# Editing a minibinder against a Streptomyces DUF4232 protein

The target is a DUF4232 domain-containing protein from Streptomyces, or possibly one domain of it: MATACGNDSAPSPSGTGSAHPTAAASDSRPATGPSPAGTSAEPSVSGTTHAGTPRCTRGDLGLSLGRVSPGAGNLYAPLVFTNTGSEACTLRGFPGVTLLDGTGHRIGAPAERQGETYPAVVLAPGDSAYAALHTVNKGVSDQPCREPADRVQAYPPGSTWALRADARGFTVCGGVFEVSAVRPGTGP

Its site combines a patch of beta strands with loops bearing arginines, prolines and glycines. The starting design is a 64-residue minibinder that meets this surface mainly through four strands and their loops.

Starting sequence: DDYPAYATVKRYDKKKKKNYIMFIEFDDDKGLYIVRVWYENDEDNDPEIYYLSKAGLEALLAAA

Predicted starting complex, target first:
Amino acid sequence: MATACGNDSAPSPSGTGSAHPTAAASDSRPATGPSPAGTSAEPSVSGTTHAGTPRCTRGDLGLSLGRVSPGAGNLYAPLVFTNTGSEACTLRGFPGVTLLDGTGHRIGAPAERQGETYPAVVLAPGDSAYAALHTVNKGVSDQPCREPADRVQAYPPGSTWALRADARGFTVCGGVFEVSAVRPGTGP
Amino acid sequence: DDYPAYATVKRYDKKKKKNYIMFIEFDDDKGLYIVRVWYENDEDNDPEIYYLSKAGLEALLAAA
Repeated sequence: MATACGNDSAPSPSGTGSAHPTAAASDSRPATGPSPAGTSAEPSVSGTTHAGTPRCTRGDLGLSLGRVSPGAGNLYAPLVFTNTGSEACTLRGFPGVTLLDGTGHRIGAPAERQGETYPAVVLAPGDSAYAALHTVNKGVSDQPCREPADRVQAYPPGSTWALRADARGFTVCGGVFEVSAVRPGTGP
Repeated sequence: DDYPAYATVKRYDKKKKKNYIMFIEFDDDKGLYIVRVWYENDEDNDPEIYYLSKAGLEALLAAA
């Protein structure tokens, strides 16, 4: 399974390739948290992606959360990124997603990344890409629901900055909060 | 088309006495890994974000 031969018997929690990596976060030694030394988050990002179309930047993206779609005990909502700029830009990968209450405090853990990766989405001005948020109906699991969210906060894939949108009362239940990689459009 | 490597790590920070979740992705443009760290029960909504070389990431994960 996850086997690391770094030091003693520290487990490697990562999966491989495009598979969904899953990890046991507990290791067999005392862990100190990440300790940045001189490499703290100072990205000089004027990134150019593959093929010369740049990644979308803070000023060029809008965020919205679409309508919840129920199905067989599951609840899905599209987290939509729209290119509001005047130039094409790209997104690829999983956004970092958290929910916030009405005072701006985080409600629980970030969404776990789930599903396959997809090719980069090229967004012309006005185009959208979405990541599907997923939870379950109340009562599908004996785990309780979190409080309803006031805002959703998303770090677009590859970015160090976040966007916020009205969460429309989106409520994580059953200990299930997952996010897909971005795909073209505003929803399935 | 290159797909970024993704990994999720959940660990306990003994000094802070808090669990954390770490999202790792590879940034093709810079050739570095982006690592985002969220601590449980933290009123700060923003993750800590690091850019690490492969060696730096391996050291972080190994807790060397």

Every structure and binding outcome here is a computational prediction, and none comes from an assay. Each candidate is made from, and compared with, the best design so far, called the reference. Target residues are labelled as such, as in target R106 and R113; all others belong to the binder.

Candidate 1. E43H with L60V has a strongly negative predicted binding outlook. In the reference, loop residue E43 rests against target H105, and L60 in the helix against target P34. The edited binder cannot be placed reliably on the target. Losing the acid or shortening the hydrophobic side chain could be responsible, but the pair cannot be separated.

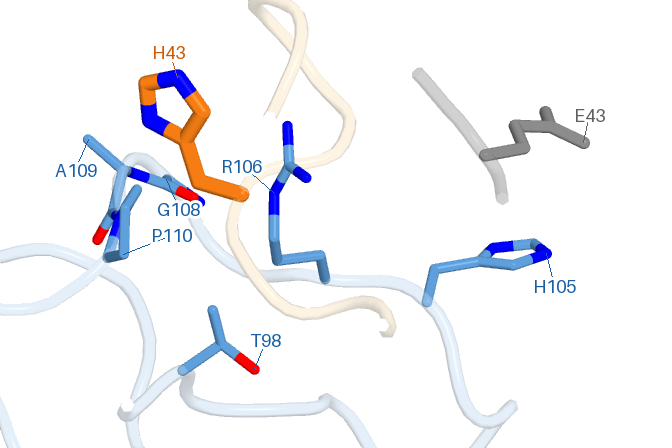
E43H overlaid on the earlier pose, with the old side chain gray, the new one orange, and target residues, including H105 and R106, blue. In every panel, a dashed line is a polar contact in that particular model; some don't hold up in repeat predictions, and the text doesn't count them.

Candidate 2. The predicted effect of E25L and D28E on binding, judged against the reference, is a large reduction. E25, on strand 2, hydrogen-bonds to the backbone of target G158, while D28 forms a salt bridge with target R92. No dependable complex emerges. Leucine's side chain cannot hydrogen-bond, and glutamate keeps aspartate's charge but may carry it too far.

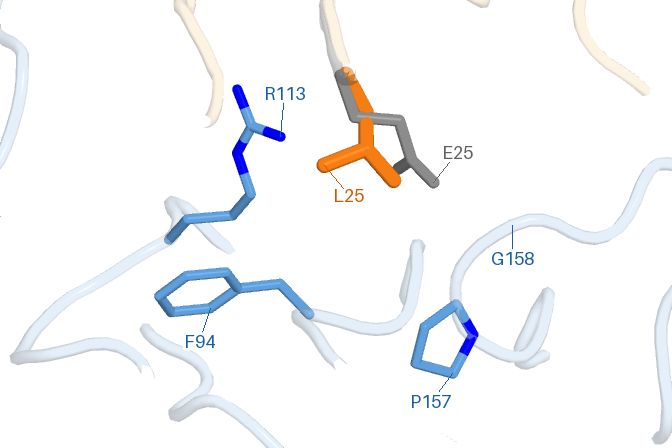
E25L overlaid on the earlier pose, near target R113, P157 and G158.

Candidate 3. As far as binding the target goes, D2Q, Y12M and Y39D together are predicted to be detrimental. D2 has no lasting partner, Y12 grazes target A31, and the backbone of Y39 bonds to target R106. The new placement is uncertain. Aspartate is a poor strand former, so it may unsettle strand 3.

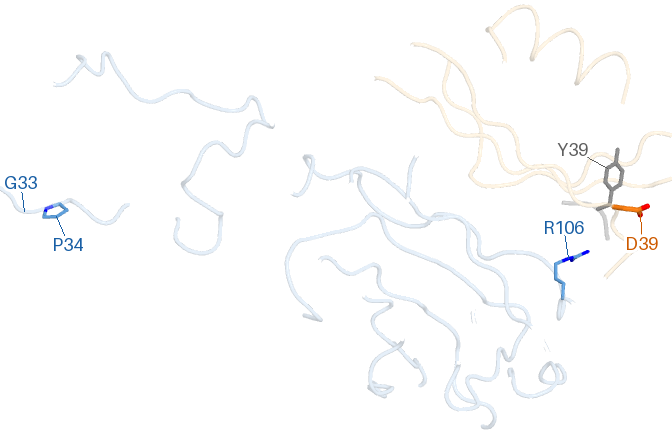
Y39D with target G33, P34 and R106.

Candidate 4. Modelling K14L with F23I gives impaired binding. K14 pairs backbone to backbone with target A31, and F23 lies across target P110, A111 and R113. Aromatic rings stack well on proline, so isoleucine may cover this loop less well, though no trustworthy pose is available to show it.

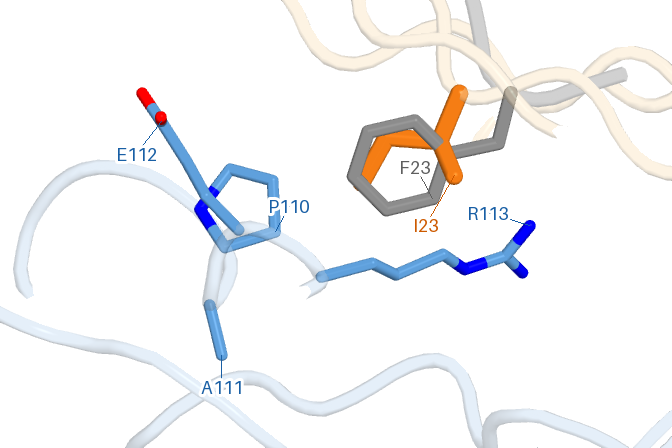
F23I beside target P110, A111, E112 and R113.

Candidate 5. The computed effect of D29Y and W38D on binding is strongly negative. D29 pairs with the charge of target R55, while W38 on strand 3 spreads its ring over target T98, R106 and P110. The candidate gives up both an ion pair and a broad nonpolar surface, and finds no convincing position.

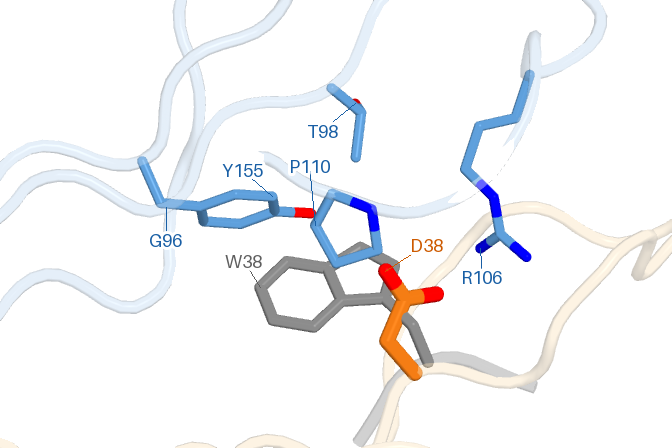
W38D overlaid on the earlier pose, among target T98, R106 and P110.

Candidate 6. For D46F with Y50E, the predicted binding outlook is negative. D46 hydrogen-bonds to target Y155, and Y50 leans on target P36. The new contacts are unresolved, but phenylalanine cannot make that bond, and glutamate is probably a poorer neighbor for proline. The starting design remains the reference.

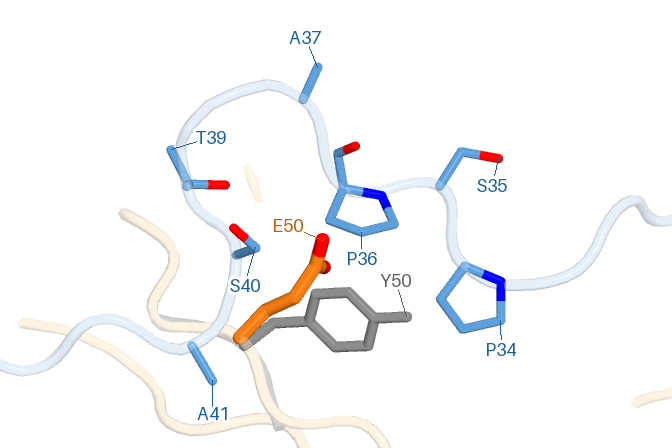
Y50E overlaid on the earlier pose, near target P34, S35 and P36.

Candidate 7. Judged against the reference, N45A brings a predicted improvement in binding. N45 contacts target L100, H105 and R106 and bonds to the backbones of target G104 and R106. Alanine keeps the contact with target L100, and its own backbone bonds to target Q153. As the binder shifts, E43 gains a backbone pairing with target R106. A small side chain may let this loop settle more favorably. N45A is carried forward.

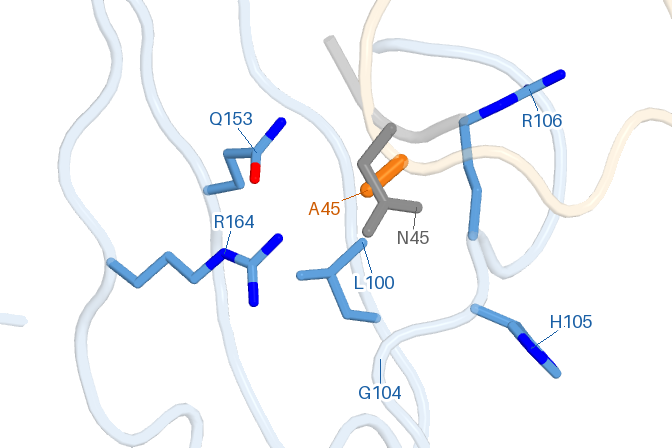
N45A among target L100, G104, H105, R106 and Q153.

Candidate 8. For binding the target, A45Y is expected to be highly detrimental. Where alanine meets target L100 and Q153, tyrosine leaves the binder without a credible placement. Alanine outperforms both asparagine and tyrosine as a lone edit, which suggests that space here is tight.

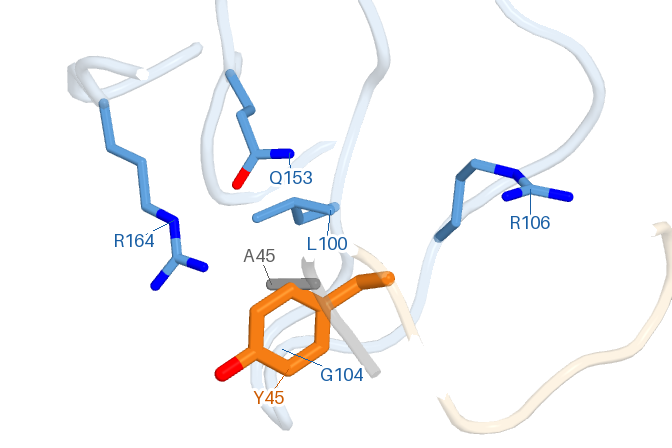
A45Y with target L100, Q153 and R164.

Candidate 9. The model output for A7M with E48S is improved binding. A7 by now only brushes target R113; in the adjusted pose, M7 restores the backbone hydrogen bond seen in the starting design. Position 48 has no stable target contact before or after. Methionine may support strand 1 better, but either edit could be responsible, and both enter the reference.

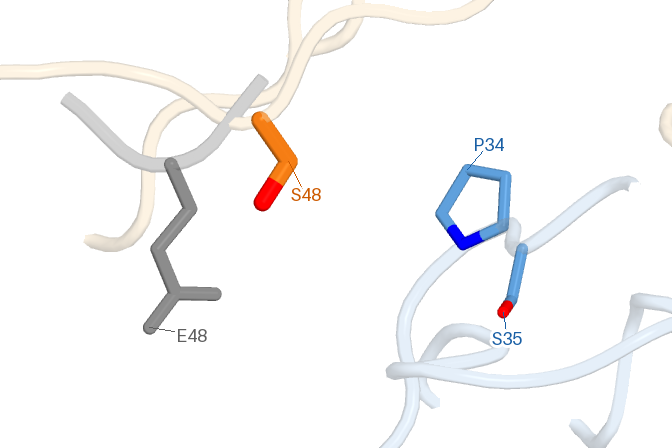
E48S with target P34 and S35.

Candidate 10. The predicted effect of D42E, D46I and Y51F on binding is strongly negative. D46 hydrogen-bonds to target Q153 and Y155, whereas isoleucine hardly reaches the latter. The backbones of E42 and D44 gain bonds to target R106, and F51 keeps target T160 while adding target P43. The lost polar contacts at position 46 plausibly outweigh these gains, in keeping with candidate 6.

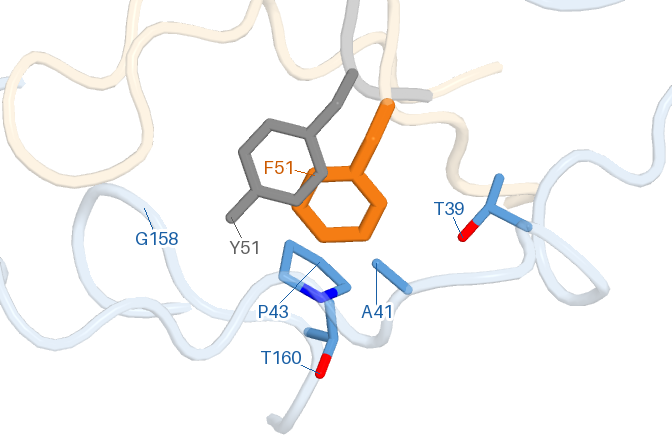
Y51F near target P43 and T160.

Candidate 11. D13V with I24E has a strongly negative computed binding outlook. Valine loses the faint contact of D13 with target T32 and G33. Position 24 keeps its backbone bond to target R113, but T8 loses its bond to that arginine. These modest changes do not explain so large a drop.

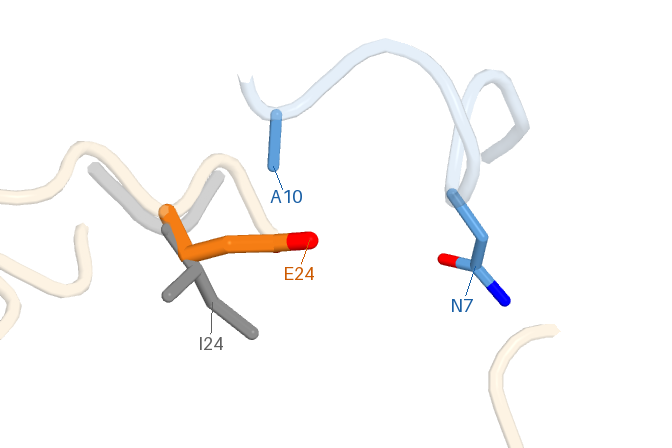
I24E near target N7 and A10, with the old binder overlaid on the new pose.

Candidate 12. The modelled effect of K30E, I34L and Y51K on binding, relative to the reference, is an improvement. Unlike K30, E30 lightly meets target S44, V45 and R55. L34 still sits against target G158, and K51 loosens the contact with target T160. R36 gains a bond to the backbone of target P156 while nearing the like charge of target R113, which loses its bond with T8. An acid near target R55 may help, though no edit is isolated. All three are carried forward.

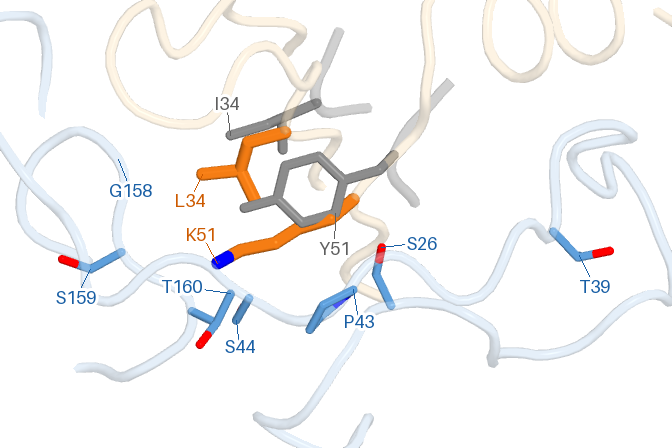
Y51K and I34L with target G158, S159 and T160.

Candidate 13. As far as binding goes, K10R with P47Q is predicted to be detrimental. R10 preserves the salt bridge to target E112, while Q47 trades proline's packing against target Y155 for a backbone bond. W38 gains neighbors, but Y6 slips off target G93 and F23 off target R113. Proline's rigidity may help hold the binder in register.

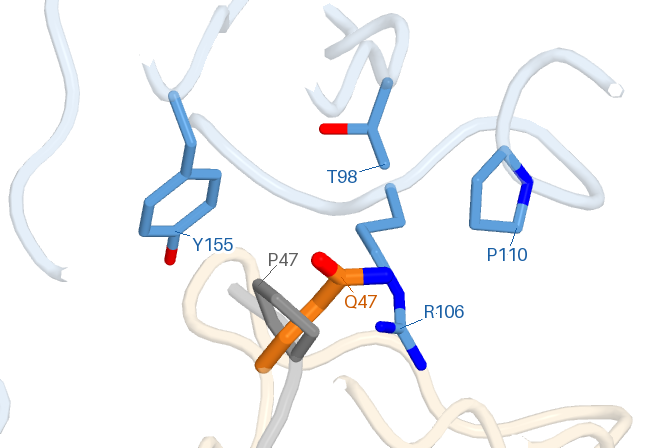
P47Q with target T98, R106, P110 and Y155.

Candidate 14. Modelling K16Q gives essentially unaltered binding. Although the pose shifts, neither side chain engages the target consistently, so this loop charge appears dispensable. The reference keeps K16.

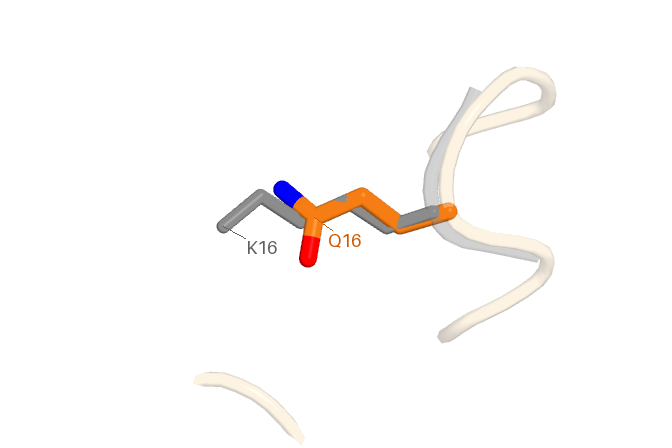
K16Q with the old binder overlaid on the new pose and no target residue close enough to draw.

Candidate 15. The expected effect of K14Q, K51L and A63H on binding is neutral. Previously unengaged, position 14 now pairs its backbone with target D8, and position 63 skims target G6, N7 and D8. L51 drops the weak contact with target T160. The new contacts lie on a probably flexible end of the target and may be worth little. These edits are not kept.

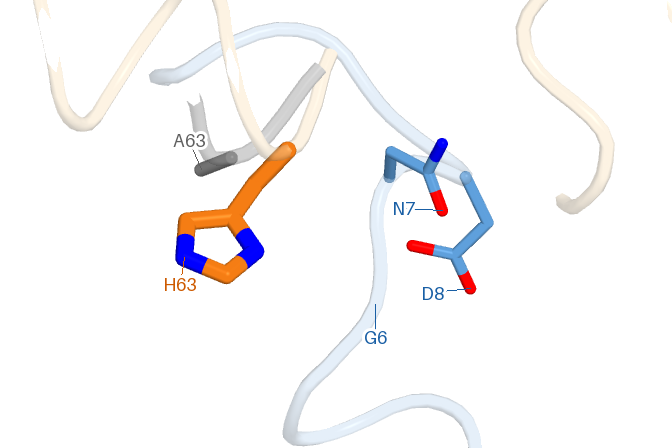
A63H near target G6, N7 and D8.

Candidate 16. For F23W, R36N and L60Y, the predicted binding outlook is strongly negative. R36 lies against target Y155 and bonds to the backbones of target P156 and S159; the shorter asparagine reaches none of them. W23 gains target G96 but loses target E112 and R113, and the salt bridge from E25 to target R113 breaks. Y60 picks up target P34, which apparently cannot offset the disruption at the center.

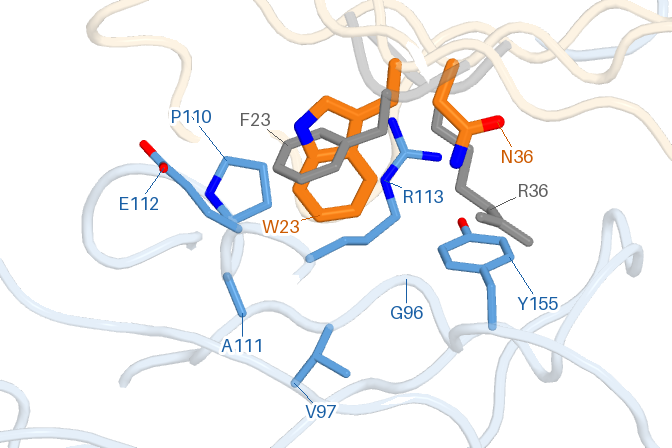
F23W and R36N with target G96, P110, R113 and Y155.

Candidate 17. Against the reference, Y39D with D44G brings a predicted reduction in binding. D39 retains the backbone bond to target R106, and G44 turns a glancing contact there into another. However, A45 leaves target L100. Y39D also featured in candidate 3, so a weakened strand is plausible, as is a loop loosened by glycine.

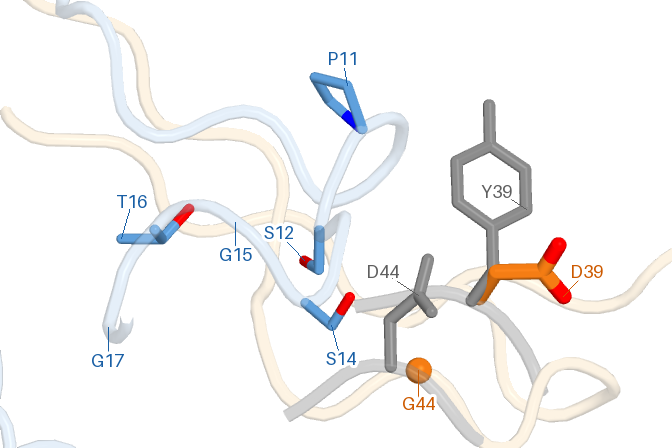
Y39D and D44G with target P11, S12 and S14 through G17.

Candidate 18. For binding the target, D29Y is predicted to be neutral. Tyrosine replaces the salt bridge to target R55 with packing against target T48, H50 and R55, backbone bonds to target T48 and a hydrogen bond to target T90. The exchange seems even and is not kept. Although the background differs, this points to W38D as the likelier cause of the drop in candidate 5.

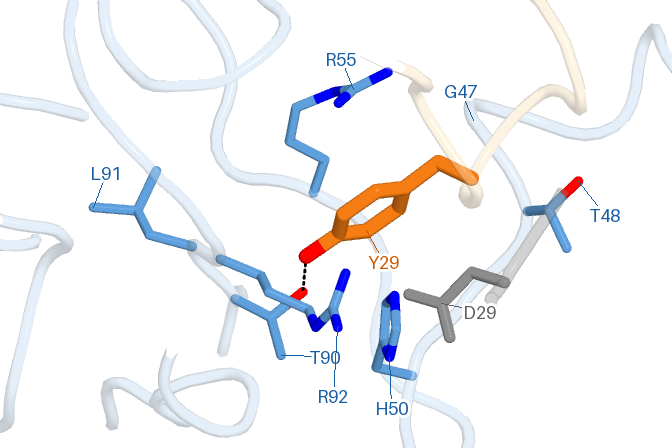
D29Y among target T48, H50, R55 and T90.

The best design overall is candidate 12, carrying A7M, K30E, I34L, N45A, E48S and Y51K. It is predicted to bind far better than the start, and its interface is modelled with confidence.

Final sequence: DDYPAYMTVKRYDKKKKKNYIMFIEFDDDEGLYLVRVWYENDEDADPSIYKLSKAGLEALLAAA

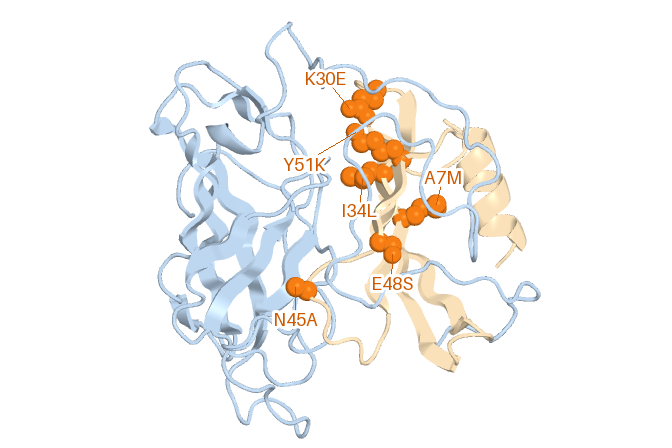
The final complex, with the target pale blue, the binder pale orange and side chains that differ from the start as orange spheres.

For this target, the predictions favor an aromatic center, with F23 and W38 around target P110, and a long hydrogen-bond donor, R36, reaching the backbones of target P156 and S159. They favor complementary charges around it: E25, D27 and D28 facing target R113, R55 and R92, respectively, and K10 facing target E112. Backbone bonds also carry the interface, from positions 7 and 24 to target R113 and from positions 39, 42 and 43 to target R106. Beside target L100, Q153 and Y155, the preferred loop has a small A45, a hydrogen-bonding D46 and a rigid P47.

Position 16 tolerates glutamine, and position 29 tyrosine. The predictions argue against bulk at 45, hydrophobic residues at 25 or 46, acids at 24, 38 or 39, and resizing F23 or R36. Of these warnings, only the one for position 45 rests on single edits; the rest are inferred from edits made together.